# Designing a minibinder for an actinomycete nitroreductase

The target is a nitroreductase from Actinomycetes, possibly one domain of the full protein. Its site spans an early tryptophan-bearing helix, a central patch of strands and loops, and a later helical stretch that mixes arginines with nonpolar residues.

Target sequence: MFRAPIPLYRWHLGWLLGGRMLLLTHTGRTSGLSRQVVLEVTGRDPRTGAYHLASGFGPGAQWYRNIQHTPRVTIQVGRRRMAAVARPLGPEESGRLMAVYALRHPRLARGLMRMCGLKTDGSAEDYHRIGRDHIPFVRVLPDQGPVSR

The starting binder has 94 residues, forming three helices and a tail: EDEDEDEDELLDEFMREFRRFARAAKRLKRSRGPDDDGRDEFEEAFFRLRLAFAKLRKKDPDLAILAFWFFMQFMDYFYDNDGDDDDDFFFFFR

A model of the two together, with the target as the first chain:
Amino acid sequence: MFRAPIPLYRWHLGWLLGGRMLLLTHTGRTSGLSRQVVLEVTGRDPRTGAYHLASGFGPGAQWYRNIQHTPRVTIQVGRRRMAAVARPLGPEESGRLMAVYALRHPRLARGLMRMCGLKTDGSAEDYHRIGRDHIPFVRVLPDQGPVSR
Amino acid sequence: EDEDEDEDELLDEFMREFRRFARAAKRLKRSRGPDDDGRDEFEEAFFRLRLAFAKLRKKDPDLAILAFWFFMQFMDYFYDNDGDDDDDFFFFFR
Repeated sequence: MFRAPIPLYRWHLGWLLGGRMLLLTHTGRTSGLSRQVVLEVTGRDPRTGAYHLASGFGPGAQWYRNIQHTPRVTIQVGRRRMAAVARPLGPEESGRLMAVYALRHPRLARGLMRMCGLKTDGSAEDYHRIGRDHIPFVRVLPDQGPVSR
Repeated sequence: EDEDEDEDELLDEFMREFRRFARAAKRLKRSRGPDDDGRDEFEEAFFRLRLAFAKLRKKDPDLAILAFWFFMQFMDYFYDNDGDDDDDFFFFFR
């Protein structure tokens, strides 16, 4: 009857993958089925190429729970599709990453707070608290870059 | 400037249309059997949400990416329930 979510998801996919968004393919922890979610890339580690992602809906989000059961994932960023391993980060690292994100992108951080329903005074200390207490971050490390064959 | 006020207003419009869309989606999901009025309401709400999104994207593409992310998180939660019903997504509707 109502199957609109999947065509809708694909409808926006192409233009939203221009480097600020990441398509995560993850495995359902109960069903074993392949599932997809679009996540914001909040930062990169330039030494390793790792991507940092935030679970803005907290630790209860389905993708966040699924990657803890099956850390092996596929990511797509722009035109690059890569196998990767996802690892949740601890509260202090999540706090630091949230504060860094808010420092670099204050308007986007305010928008994120409004959409997630979280109050903030806008200080670095308060964003640190928010990342520590409410928004866990995930590190996604690609196994390798694209290989032309 | 006036553009900054326009961006805040456009995000507020997106969130209002999103909440309307979410209610229509919930109502349609709870329907048993054919519900032409519920389907029409949902399709209108989705159309209005896409219009609000397009306005936001034109003015502020980065914020529109976040708004799309938010929409996709709702769709994942609402229609992708991997056997676990205890998630409380609705705290976003406060």

All structures here are predictions, and each mutation's effect is inferred from the modelled interface rather than measured.

## The first helix

What happens with D to F at position 8 of the binder?

Result: Computed binding goes up, and this design becomes the running best. D8 forms a salt bridge with the target's R114, whereas F8 lies against the target's R110, G111 and R114. Glycine leaves room on a helix surface and arginine has a long, partly nonpolar stem, so covering this patch with a ring is probably worth more than the exposed charge pair.

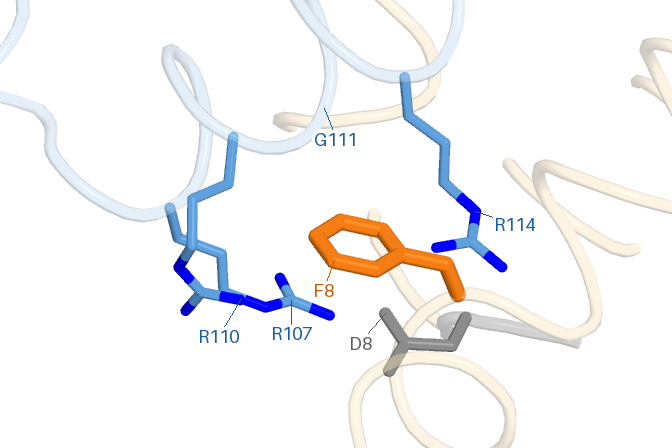
D to F at position 8 beside the target's R107, R110, G111 and R114, with the old side chain gray, the new one orange and target residues blue. These views use one predicted model apiece and draw its polar contacts as dashes; the text counts only contacts that most of the models share.

How does M to Y at position 15, farther along that helix, fare?

Result: Computed binding goes down, so the running best stands. Both side chains touch the target's M115, but the stiffer tyrosine may fit less easily. Elsewhere, the binder's L11 loses the target's G111, and the binder's D84 loses its salt bridges to R29 and R65.

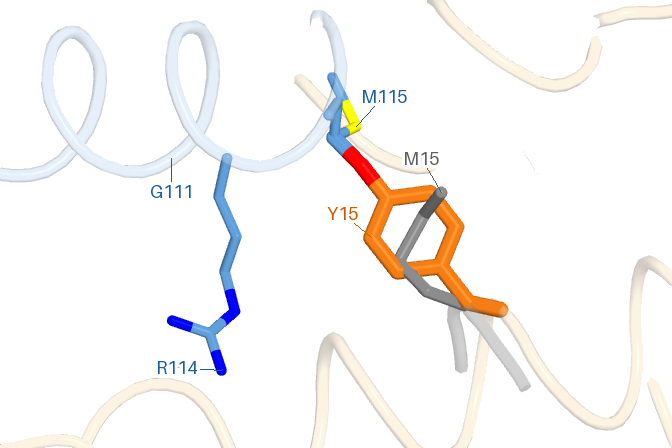
M to Y at position 15, with the target's G111, R114 and M115.

## The tail and the third helix

What about F to M at position 93, near the end of the tail?

Result: Computed binding is essentially unchanged, and the mutation is not kept. Neither side chain holds a lasting contact with the target, which likely explains the indifference.

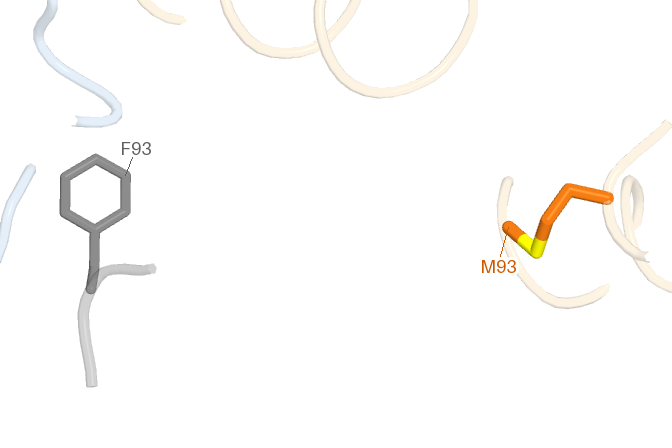
F to M at position 93, with the old binder laid onto the new pose and no target residue near enough to draw.

What follows from D to N at position 62, at the start of the third helix?

Result: Down goes computed binding, and the running best stays. D62 forms a salt bridge with the target's R20, while N62 only grazes R20 and L108. The two side chains are similar in shape, so the missing charge is the likely cause, although some salt bridges elsewhere also disappear.

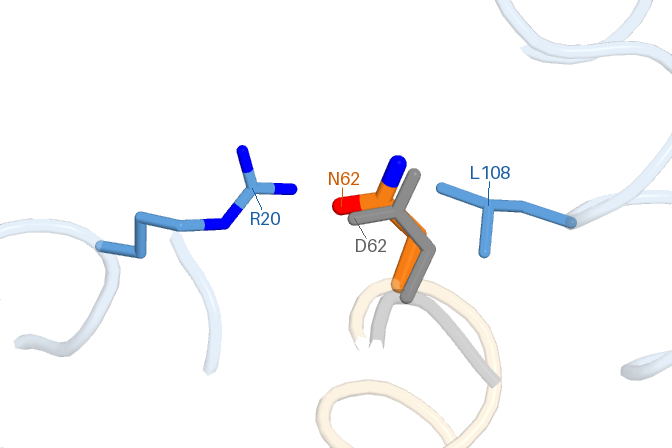
D to N at position 62, with the target's R20 and L108.

How does the third helix take Q to E at position 73?

Result: Computed binding goes up, giving a new running best that also carries F8. Q73 touches the target's F57 and hydrogen-bonds to the backbone of V38. E73 instead nestles against L39, F57 and W63, with hydrogen bonds to W63 and to the backbone of G56 and F57. A carboxylate is a strong acceptor, and it appears well matched to the NH groups of this loop and the nearby tryptophan.

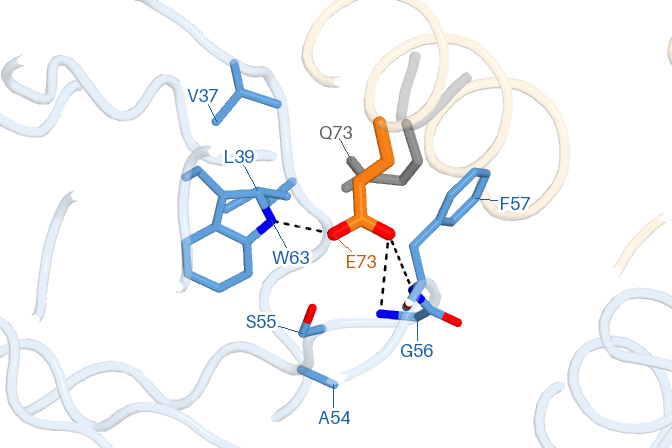
Q to E at position 73, among the target's V37, L39, A54, S55, G56, F57 and W63.

Back in the tail, what does F to T at position 93 do?

Result: Computed binding holds about level, and the mutation is set aside. In the current running best, F93 reaches the target's F57, while T93 has no stable partner. As with methionine, giving up this ring seems to cost little.

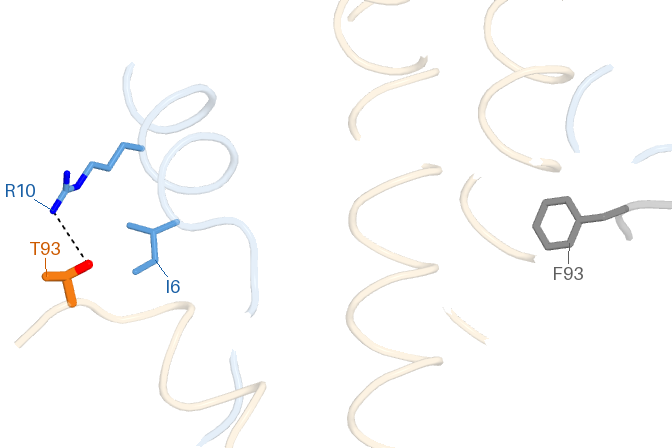
F to T at position 93, with the old binder laid onto the new pose and the target's I6 and R10 drawn.

And F to R at position 70, in the middle of the third helix?

Result: There is no clear change in computed binding, so F70 remains. Phenylalanine rests on the target's F57, M115 and C116, and arginine retains F57 and M115. The pose also shifts, and the binder's F91 and F92 find contacts near the target's N terminus. These may offset a local loss, so the design does not show that the two side chains are interchangeable.

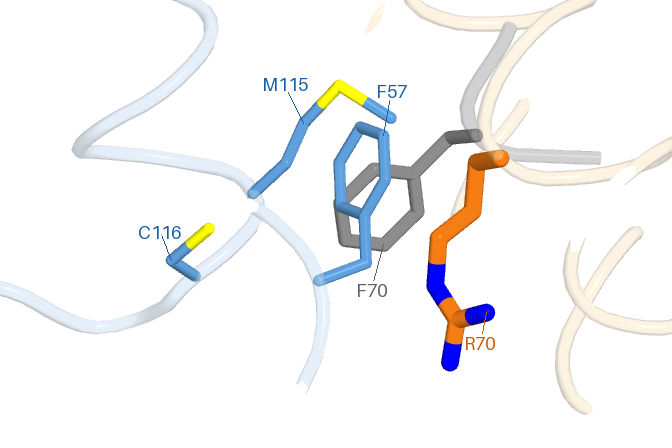
F to R at position 70, with the target's F57, M115 and C116.

What comes of F to Y at position 89, in the tail?

Result: Computed binding stays about the same, as does the running best. F89 leans on the target's F57, whereas Y89 settles on no target residue. That ring contact apparently contributes little.

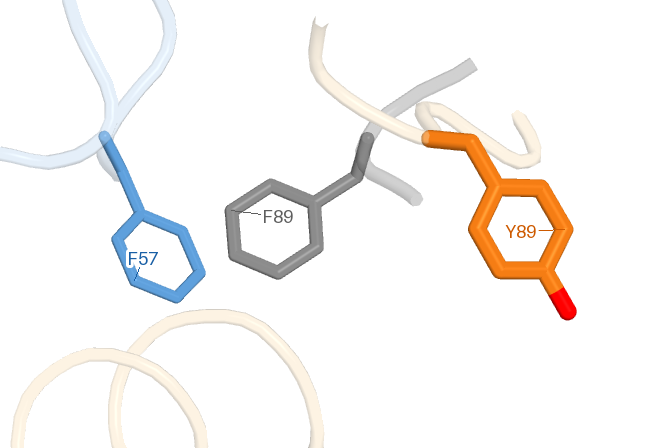
F to Y at position 89, with the target's F57.

How does W to N at position 69, on the third helix, turn out?

Result: With this mutation computed binding goes up, and N69 joins F8 and E73 in the running best. W69 spreads across the target's L39, E40, A54, G56 and L112. The much smaller N69 still touches L39 and adds a hydrogen bond to the backbone of E40. Meanwhile, the binder's F53 and R57 reach the target's H12, and its I65 meets M21. A small amide may satisfy the strand's backbone while letting the helices settle more comfortably.

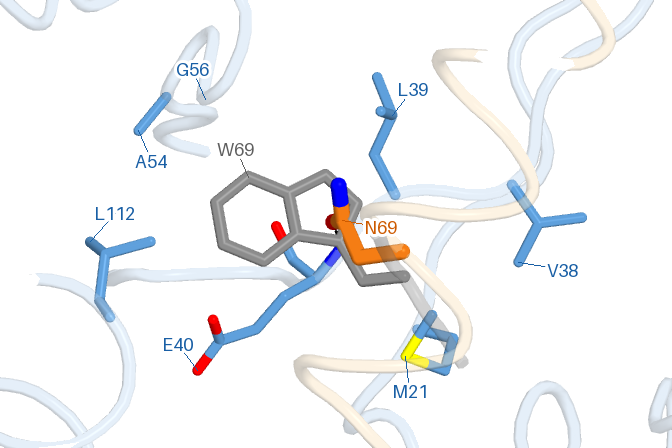
W to N at position 69, with the target's M21, V38, L39, E40, A54, G56 and L112.

## The second helix

What is the effect of E to R at position 43?

Result: Computed binding hardly moves, and E43 stays. Neither residue engages the target consistently, which probably explains why reversing the charge matters so little. The binder's F53 and R57 lose the target's H12 without evident cost, suggesting that those contacts are dispensable.

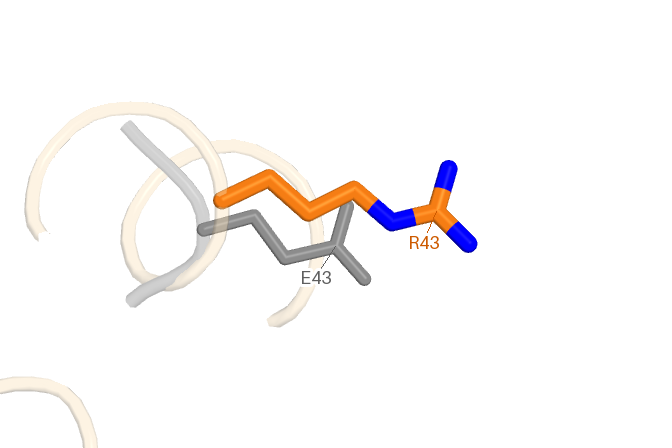
E to R at position 43, with no target residue near enough to draw.

## The third helix against the target's strands

What happens with N to L at position 69?

Result: Computed binding goes down, and asparagine is retained. L69 touches more of the target, namely M21, V38, L39 and E40, but its side chain cannot hydrogen-bond to the E40 backbone. Tryptophan also lacks that bond, so the three variants together suggest that a well-placed polar group matters more here than broad nonpolar contact.

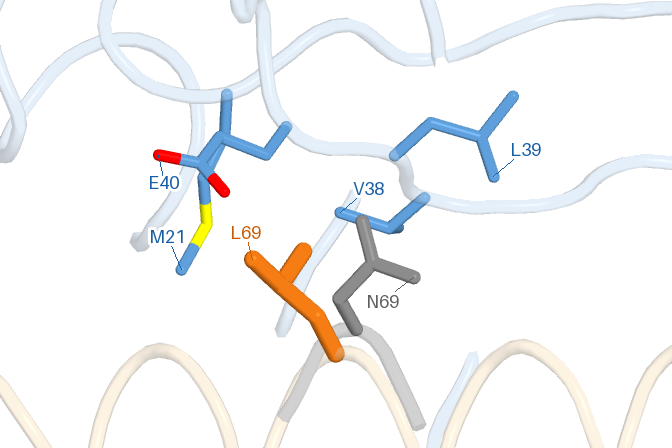
N to L at position 69, with the target's M21, V38, L39 and E40.

One turn earlier, how does I to K at position 65 fare?

Result: Computed binding goes down sharply, and the mutation is dropped. I65 fits among the target's W15, R20, M21 and E40. K65 touches W15, L16 and M21 and hydrogen-bonds to the W15 backbone, but loses R20 and E40. The salt bridge from the binder's D62 to R20 also breaks. A positive charge is probably unwelcome in this partly nonpolar spot beside an arginine.

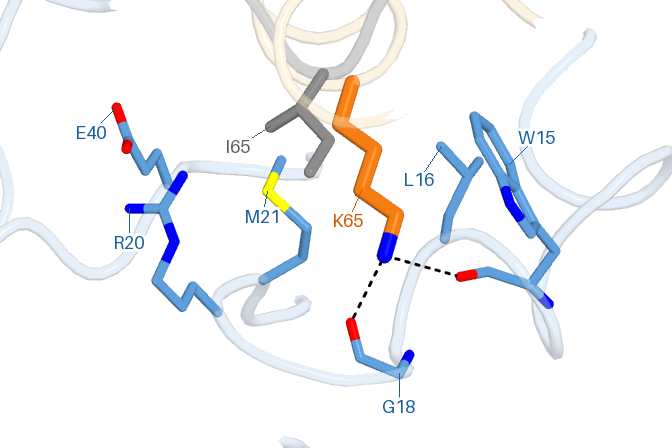
I to K at position 65, with the target's W15, L16, G18, R20, M21 and E40.

## The two ends of the binder

What does E to R at position 7, in the first helix, bring?

Result: The swap sends computed binding down, leaving the running best in place. E7 forms salt bridges with the target's R107 and R110. R7 still touches R107, but now sets like charges side by side. Trading attraction for repulsion is the likely cause, and a new bridge from the binder's D62 to R107 does not make up for it.

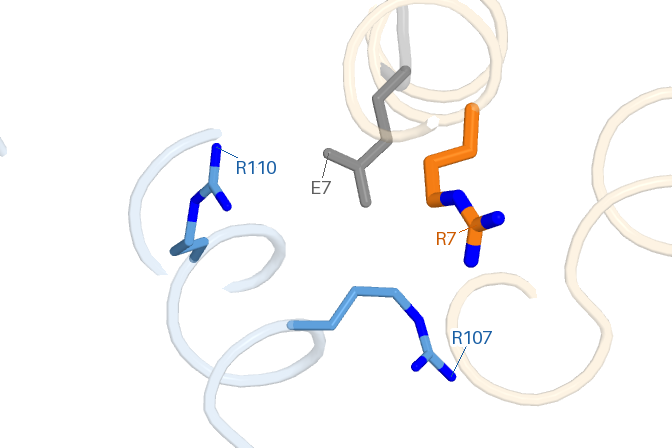
E to R at position 7, with the target's R107 and R110.

What about F to Y at position 91, in the tail?

Result: Computed binding is much as before, and F91 stays. Neither ring keeps in contact with the target, so the added hydroxyl presumably has little to act on.

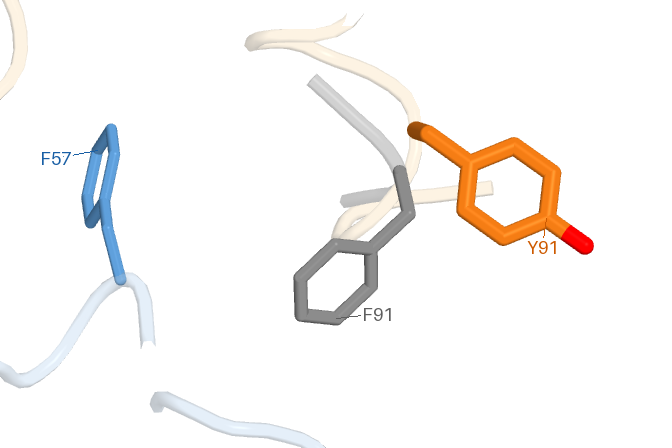
F to Y at position 91, with the target's F57.

## The third helix against the target's later helical stretch

How does L to M at position 66 play out?

Result: Computed binding goes down, and leucine is kept. L66 sits among the target's L108, G111, L112 and M115, while M66 touches only L108 and L112. Both are nonpolar, so shape probably decides it, with branched leucine filling the hollow better than slender methionine.

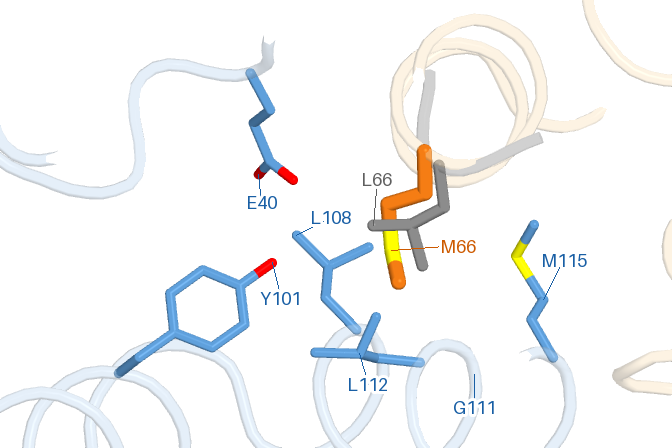
L to M at position 66, with the target's E40, Y101, L108, G111, L112 and M115.

## What the target wants

The best design overall carries D to F at position 8, W to N at position 69 and Q to E at position 73. Its computed binding is far above the starting binder's, and its interface is predicted with confidence.

Final sequence: EDEDEDEFELLDEFMREFRRFARAAKRLKRSRGPDDDGRDEFEEAFFRLRLAFAKLRKKDPDLAILAFNFFMEFMDYFYDNDGDDDDDFFFFFR

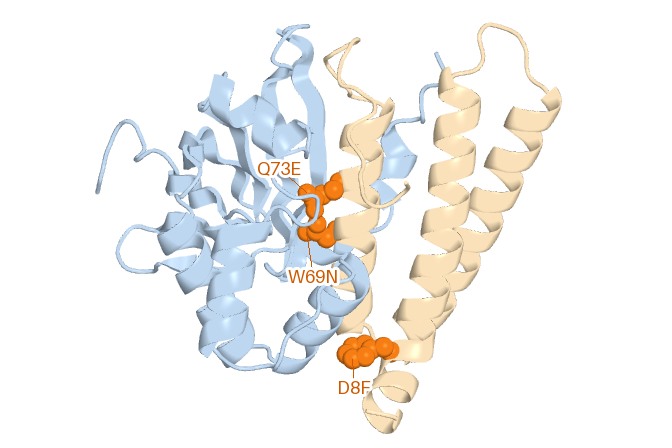
The whole final complex, with the target pale blue, the binder pale orange and the side chains that differ from the start as orange spheres.

The predictions favor a binder whose third helix carries the core of the interface. It wants branched nonpolar side chains at binder positions 65 and 66, with isoleucine by the target's W15 and M21 and leucine between L108 and M115. Precise polar partners follow: asparagine at position 69 for the target's E40 backbone, and glutamate at position 73 for its G56–F57 loop and W63.

Around that core, the predictions favor acids at binder positions 7 and 62, facing the target's R107, R110 and R20. An arginine does not always call for an acid, though, since phenylalanine does better at position 8, over the target's G111 and R114. Methionine is preferred to tyrosine at position 15.

The substitutions to avoid are a positive charge at binder position 7 or 65, a neutral amide at 62, methionine at 66, and tryptophan or leucine at 69. Those tried at 43, 89, 91 and 93 make little predicted difference, and position 70 remains uncertain because its mutation shifts the pose.